Designing a nanobody against Legionella FimV/HubP

The surface covered by this nanobody is a helical patch on a FimV/HubP family polar landmark protein from Legionella. Leucine, isoleucine and methionine side chains lie there among acidic residues, a few other polar groups and a lysine.

Target sequence: MDFTPSAPTELPTQKEDQSKNLSSLKNKKALDTLLALARTYIGMEDIESALHSLNEVMEHGSKSQKEEAQSLIDEIKGKS

Starting nanobody (VHH): EVQLVESGGGLVQAGGSLRLSCVASGIDVEDNIIAWYRQPPGNERDWVATIFKDTKVYADSVKGRFTVSRDNAKNTLYLQMNSLEPEDTATYYCWDMDRPIWGQGTLVTVSS

Every structure and every effect on binding described here was computed, not measured. At each step a script made one or two swaps in the current lead, the best design up to that point, and the variant was compared with that lead. Swaps always refer to the binder, and residues are numbered sequentially along each chain, not by an antibody scheme. The starting nanobody could not be placed reliably on the target.

Step 1. I33N/T55I, in CDR1 and CDR2, underperformed the starting design in silico. One position became more polar and the other more hydrophobic, but neither design had a trustworthy pose, so contacts could not explain the difference. The start remained the current lead.

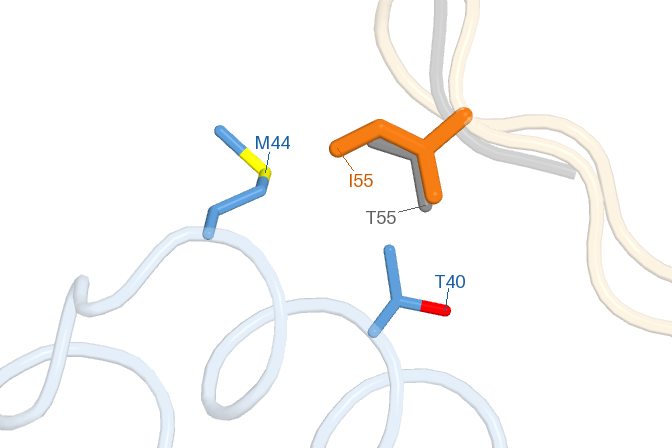
T55I near target T40 and M44, with the old binder laid onto the new pose; in close-ups the old side chain is gray, the new one orange and target residues blue. Here and below, any dashes link polar atoms that lie close in one sampled model; the text goes by what most predictions agree on, which may be fewer bonds.

Step 2. D98E, in CDR3, scored about level with the start. The swap kept the negative charge and lengthened the side chain by one methylene group. The binding mode remained uncertain, and the variant was not kept.

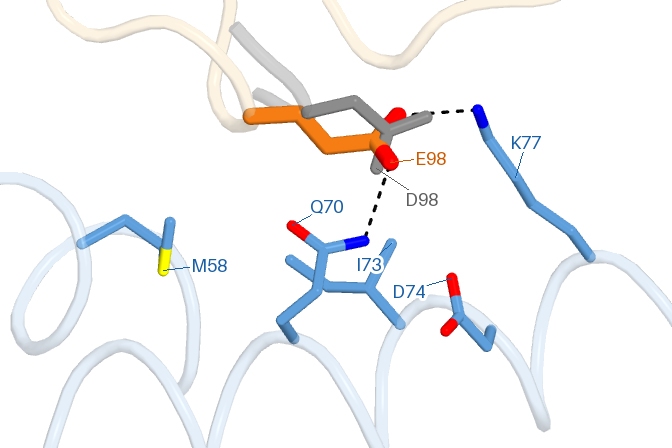
D98E with target M58, Q70, I73, D74 and K77.

Step 3. D98E/P100N, both in CDR3, was predicted to improve binding greatly and became the current lead. A well-defined pose appeared, in which binder E98 formed a salt bridge with target K77, hydrogen-bonded to Q70 and lay against Q70 and I73, despite the nearby negative charge of D74. Binder N100 made no lasting contact. Since D98E alone had changed little, P100N made the difference, at least alongside E98. Proline restricts the backbone, so replacing it may have let the loop present the glutamate to the target.

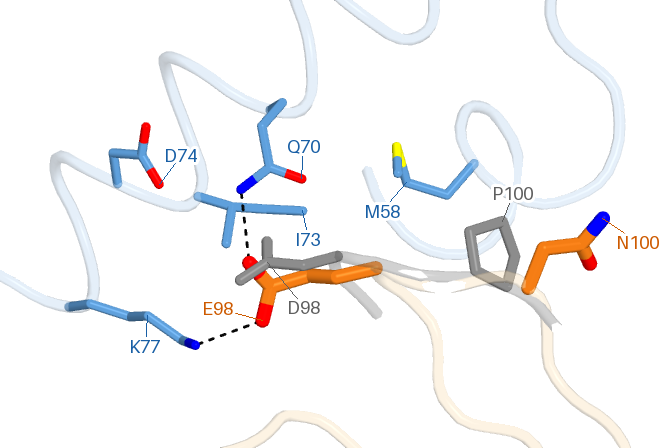
D98E/P100N with target M58, Q70, I73, D74 and K77.

Step 4. With N32R/A35K, in CDR1, predicted affinity fell sharply. Binder N32 had only grazed target K77, and binder A35 had only grazed target N55, yet the variant lost its reliable pose. An arginine may have been repelled by the target lysine, or a long, charged side chain may not have fitted in the alanine's space.

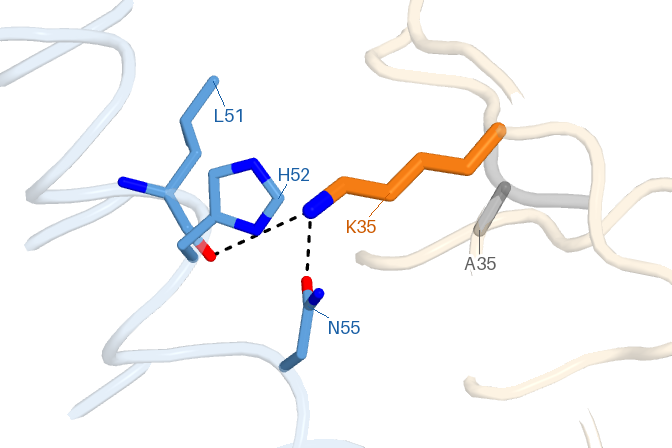
A35K with target L51, H52 and N55.

Step 5. I34L/T55I, in CDR1 and CDR2, scored below the current lead. Binder position 34 had no persistent target contact before or after. Binder T55 had rested against target I47, E48 and L51, whereas I55 no longer reached L51. A new contact between binder M97 and target I73 was evidently not enough to compensate. The cost could have come from the lost contact or from altered packing within the nanobody at position 34.

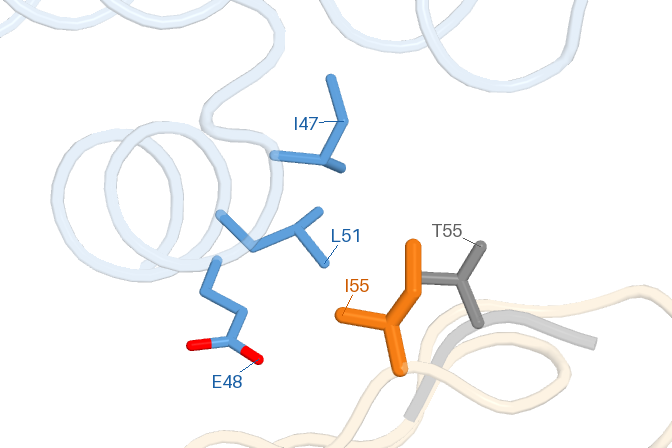
T55I with target I47, E48 and L51.

Step 6. T50R/W95S, in CDR2 and CDR3, was strongly disfavored by the calculation. Binder T50 had hydrogen-bonded to target N55, and binder W95 had covered target M58 and E59. The variant adopted a different pose, with S95 making no stable contact and R50 lying against target I47 and E48. The arginine formed a salt bridge with E48, but an attractive new charge pair can be a poor trade when the surrounding interface is rearranged.

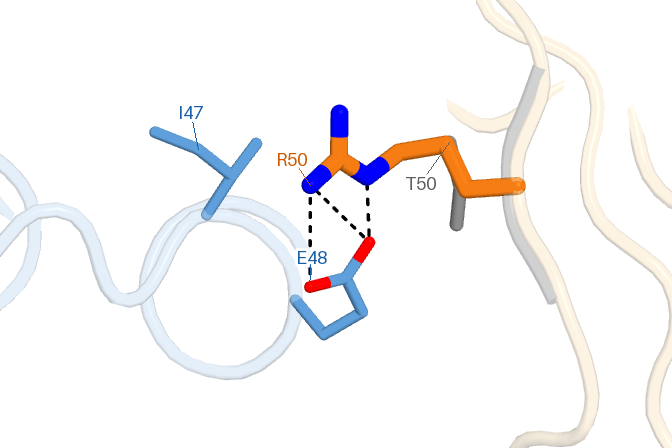
T50R with target I47 and E48, the old binder laid onto the new pose.

Step 7. W95P, in CDR3, was predicted to impair binding severely. Without the tryptophan that had lain on target M58 and E59, no dependable pose remained. Proline both removes the broad ring and constrains the backbone. Serine had also fared badly here, though paired with another swap, which suggests that the ring itself mattered.

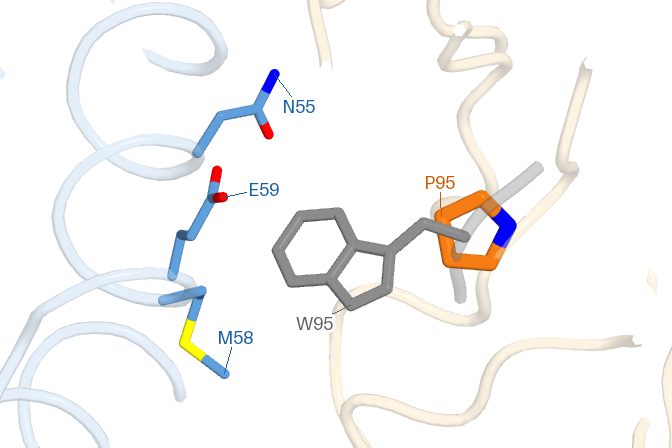
W95P with target N55, M58 and E59.

Step 8. I33T/A35G, in CDR1, scored far below the current lead. Binder I33 had made hydrophobic contact with target L51 and I73, while binder A35 brushed target N55. The variant could not be placed with confidence. Threonine offers less nonpolar surface than isoleucine and glycine loosens the backbone, so either swap could have been responsible.

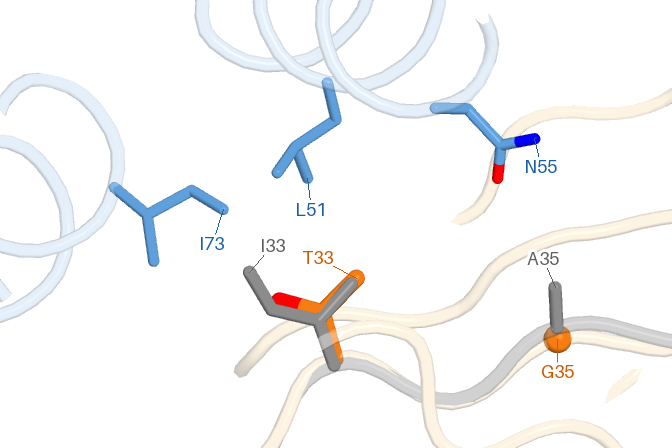
I33T/A35G with target L51, N55 and I73, the variant laid onto the earlier design's pose.

Step 9. N32Q/E98L, in CDR1 and CDR3, underperformed by a wide margin in silico. The pose became uncertain. Leucine can form neither the salt bridge to target K77 nor the hydrogen bond to target Q70 that binder E98 had supplied. That seems a likelier cause than the mild change at binder N32, which hardly met K77, although the two were not separated.

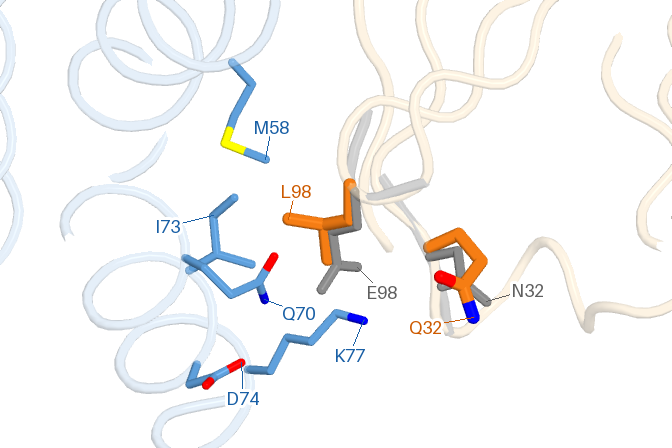
N32Q/E98L with target M58, Q70, I73, D74 and K77, the variant laid onto the earlier design's pose.

Step 10. With V57I, in CDR2, predicted affinity rose, and the variant became the current lead. Valine had touched only target E48, whereas isoleucine also reached L51 and H52. One extra carbon, with the branching near the backbone preserved, apparently filled spare room against the target helix.

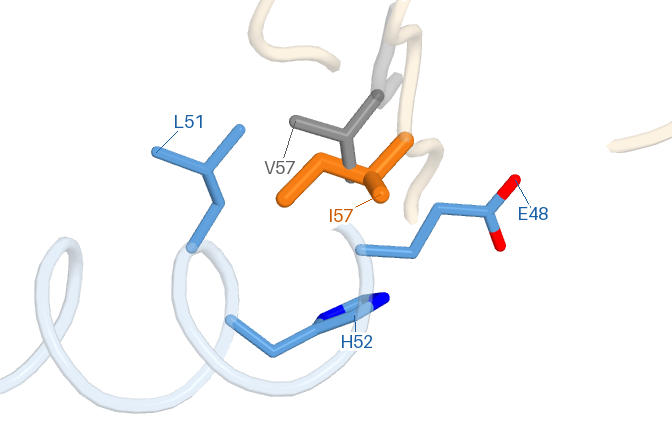
V57I with target E48, L51 and H52.

Step 11. I57Y, at the same position, was disfavored by the calculation. Tyrosine kept target E48 and L51 but lost H52, and the pose shifted. Binder R45 gained a salt bridge to target E59, and binder W95 and M97 picked up target N55 and L51, respectively. However, binder I33 left target I73, and binder Y37 lost its hydrogen bond and packing with target E59. The ring was probably too bulky to fit without moving the whole nanobody.

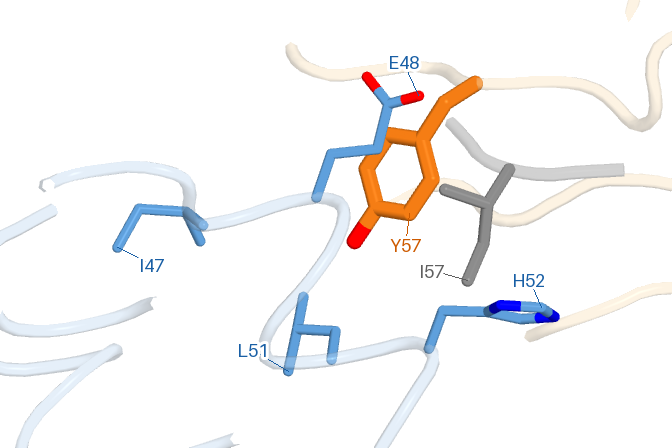
I57Y with target I47, E48, L51 and H52.

Step 12. K53N/I57L, both in CDR2, was predicted to impair binding. Leucine met the same target residues as isoleucine, while N53 gave up the lysine's contact with target S80. Elsewhere, binder F52 traded target I76 for L51, binder I33 lost target L51, and binder W47 stopped packing against target N55. Leucine's different branching may have disturbed its neighbors, but K53N could equally have contributed.

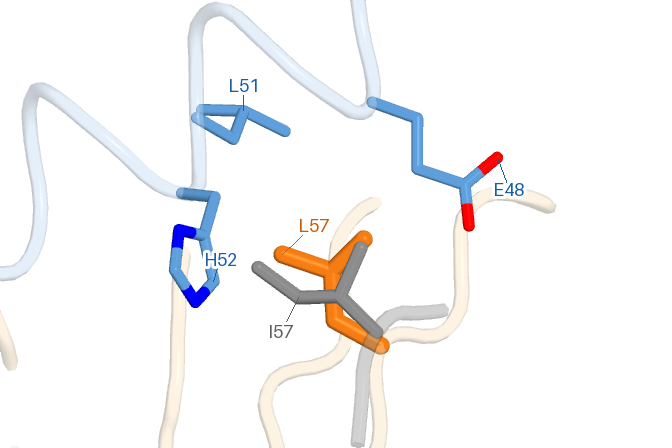
I57L with target E48, L51 and H52.

Step 13. T55I/E98D, in CDR2 and CDR3, scored far below the current lead. Binder I55 again touched target I47 and E48 but not L51. Binder D98 kept the salt bridge to target K77 but no longer reached Q70. Hydrogen bonds from binder D31 to target K77 and from binder Y37 to target N55 disappeared, as did the contact of binder W95 with target E59. Binder R99 also came near the similarly charged target K77. Side-chain length may therefore matter at position 98 as well as charge, though T55I clouds the comparison.

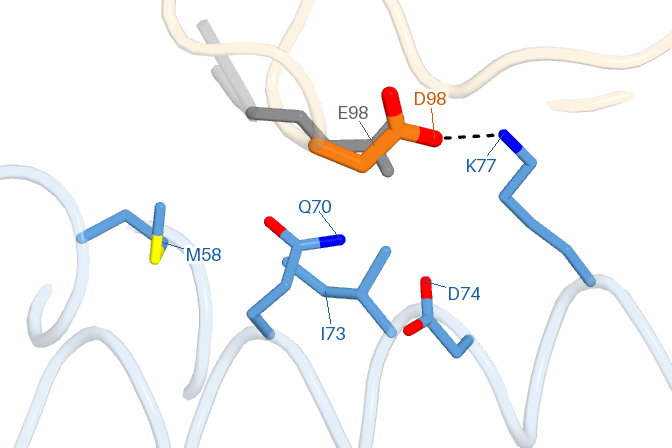
E98D with target M58, Q70, I73, D74 and K77.

Step 14. With D31P, in CDR1, predicted affinity fell steeply. Binder D31 had made a backbone hydrogen bond with target K77, and the proline variant had no credible pose. Such a bond depends on the shape of the loop, which proline's ring may have distorted.

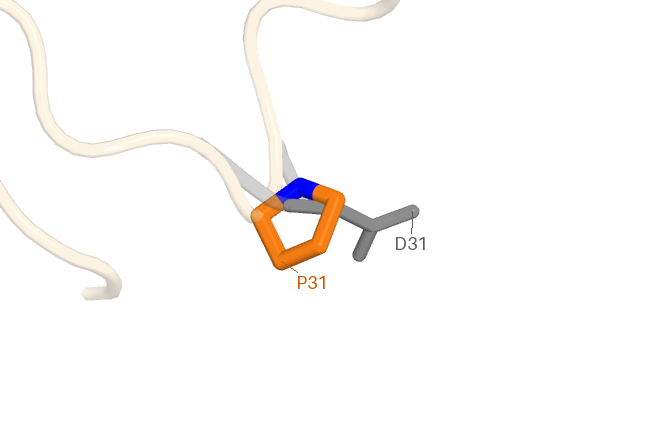
D31P, the variant laid onto the earlier design's pose, with no target residue close enough to be drawn.

Step 15. D31E/F52Y, in CDR1 and CDR2, outperformed the current lead in silico and replaced it. Binder E31 preserved the backbone hydrogen bond with target K77. Binder F52 had lain against target I76, K77 and S80, and tyrosine kept I76 and K77 while exchanging S80 for L51. The ring may thus have sat better on the hydrophobic part of the patch, but neither swap was tested alone.

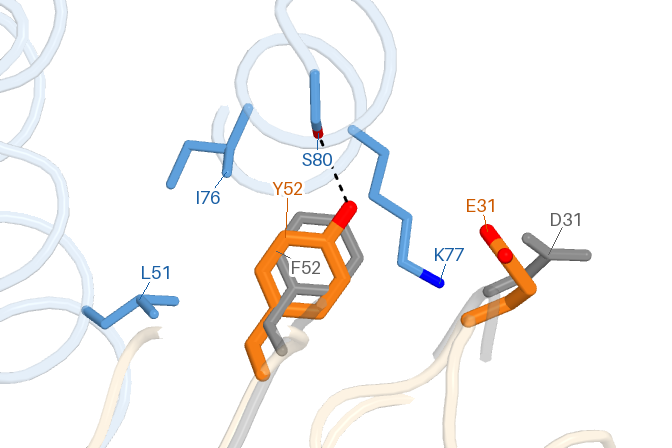
D31E/F52Y with target L51, I76, K77 and S80.

Step 16. Y52E/E98V, in CDR2 and CDR3, was heavily disfavored by the calculation. No reliable pose survived. The first swap put a charge where a ring had covered target L51, I76 and K77, and the second removed the carboxylate that had engaged target Q70 and K77. Each plausibly mismatched its surroundings.

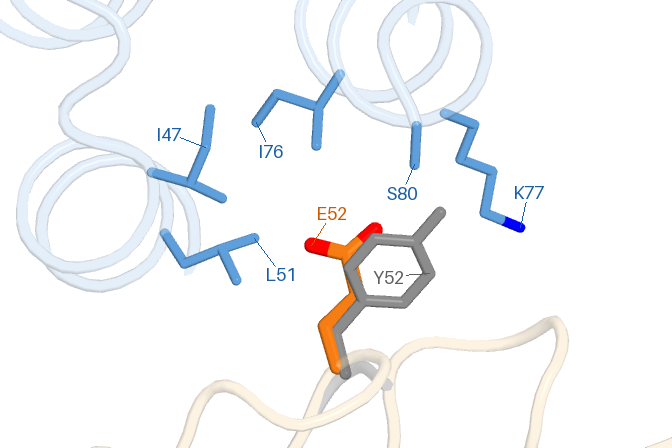
Y52E with target I47, L51, I76, K77 and S80, the variant laid onto the earlier design's pose.

Step 17. I33E, in CDR1, was predicted to impair binding greatly. Binder I33 had rested on target I73, and with glutamate the binding mode became undefined. Burying a charge against a hydrophobic side chain is costly. A need for nonpolar character here would also fit the earlier paired swaps to asparagine and threonine.

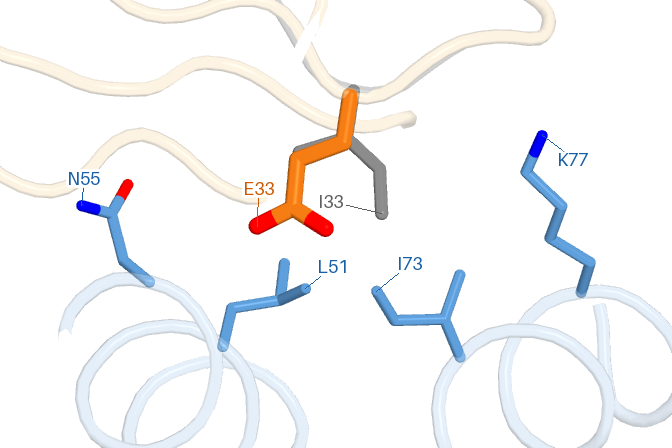
I33E with target L51, N55, I73 and K77, the variant laid onto the earlier design's pose.

Step 18. I57V/M97L, in CDR2 and CDR3, left predicted affinity essentially unchanged and was not carried forward. Binder V57 kept target E48 and H52 but lost L51. Binder L97 touched target N55 and M58 just as methionine had, and binder T55 gained target I47. Valine had been the poorer residue in step 10, so L97 or the swaps adopted since then may have offset its cost.

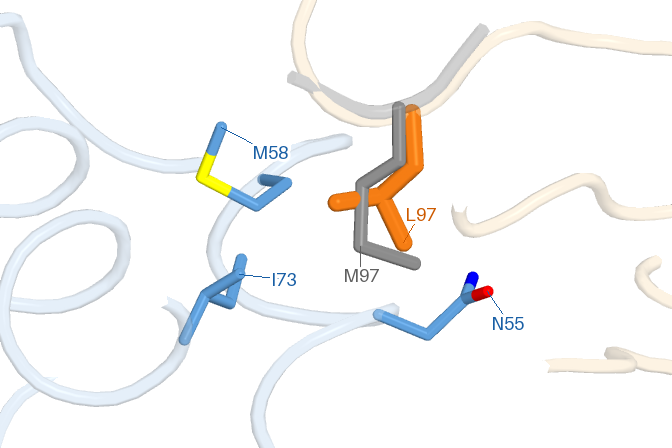
M97L with target N55, M58 and I73.

The best design overall was the one from step 15, which carried D31E/F52Y/V57I/D98E/P100N. It far outperformed the start in silico and had a confidently predicted interface.

Final sequence: EVQLVESGGGLVQAGGSLRLSCVASGIDVEENIIAWYRQPPGNERDWVATIYKDTKIYADSVKGRFTVSRDNAKNTLYLQMNSLEPEDTATYYCWDMERNIWGQGTLVTVSS

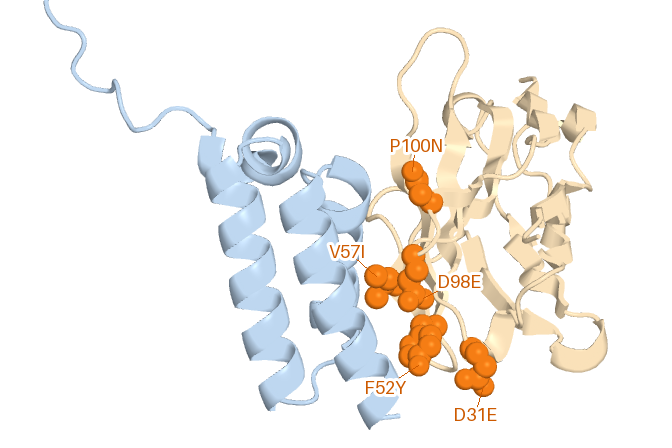
The whole final complex, with the target pale blue, the binder pale orange and the side chains that differ from the start as orange spheres.

For this target, the predictions favored a binder that covered the hydrophobic residues with well-fitted nonpolar surface. That meant isoleucine at binder position 33 against target I73, an aromatic ring at 52 over target L51, I76 and K77, and tryptophan at 95 on target M58 and E59. Position 57 suited a medium-sized branched side chain against target E48, L51 and H52, with isoleucine preferred in direct comparisons. Position 97 appeared to accept methionine or leucine.

The favored polar contacts centered on target K77, Q70, N55 and E59. Glutamate at binder position 98 reached both K77 and Q70, and scored well once asparagine had replaced proline at 100. Binder position 31 added a backbone hydrogen bond with K77. Binder T50 and the framework residues Y37 and W47 hydrogen-bonded to target N55, and Y37 also bonded to target E59.

Single swaps argued against proline at binder positions 31 and 95, a negative charge at 33 and a bulky ring at 57. With less certainty, paired swaps argued against long positive side chains at 32, 35 and 50, isoleucine in place of T55, an acid at 52, and a shorter or nonpolar residue at 98. The calculations mostly favored modest changes that extended the contacts while preserving this polar network.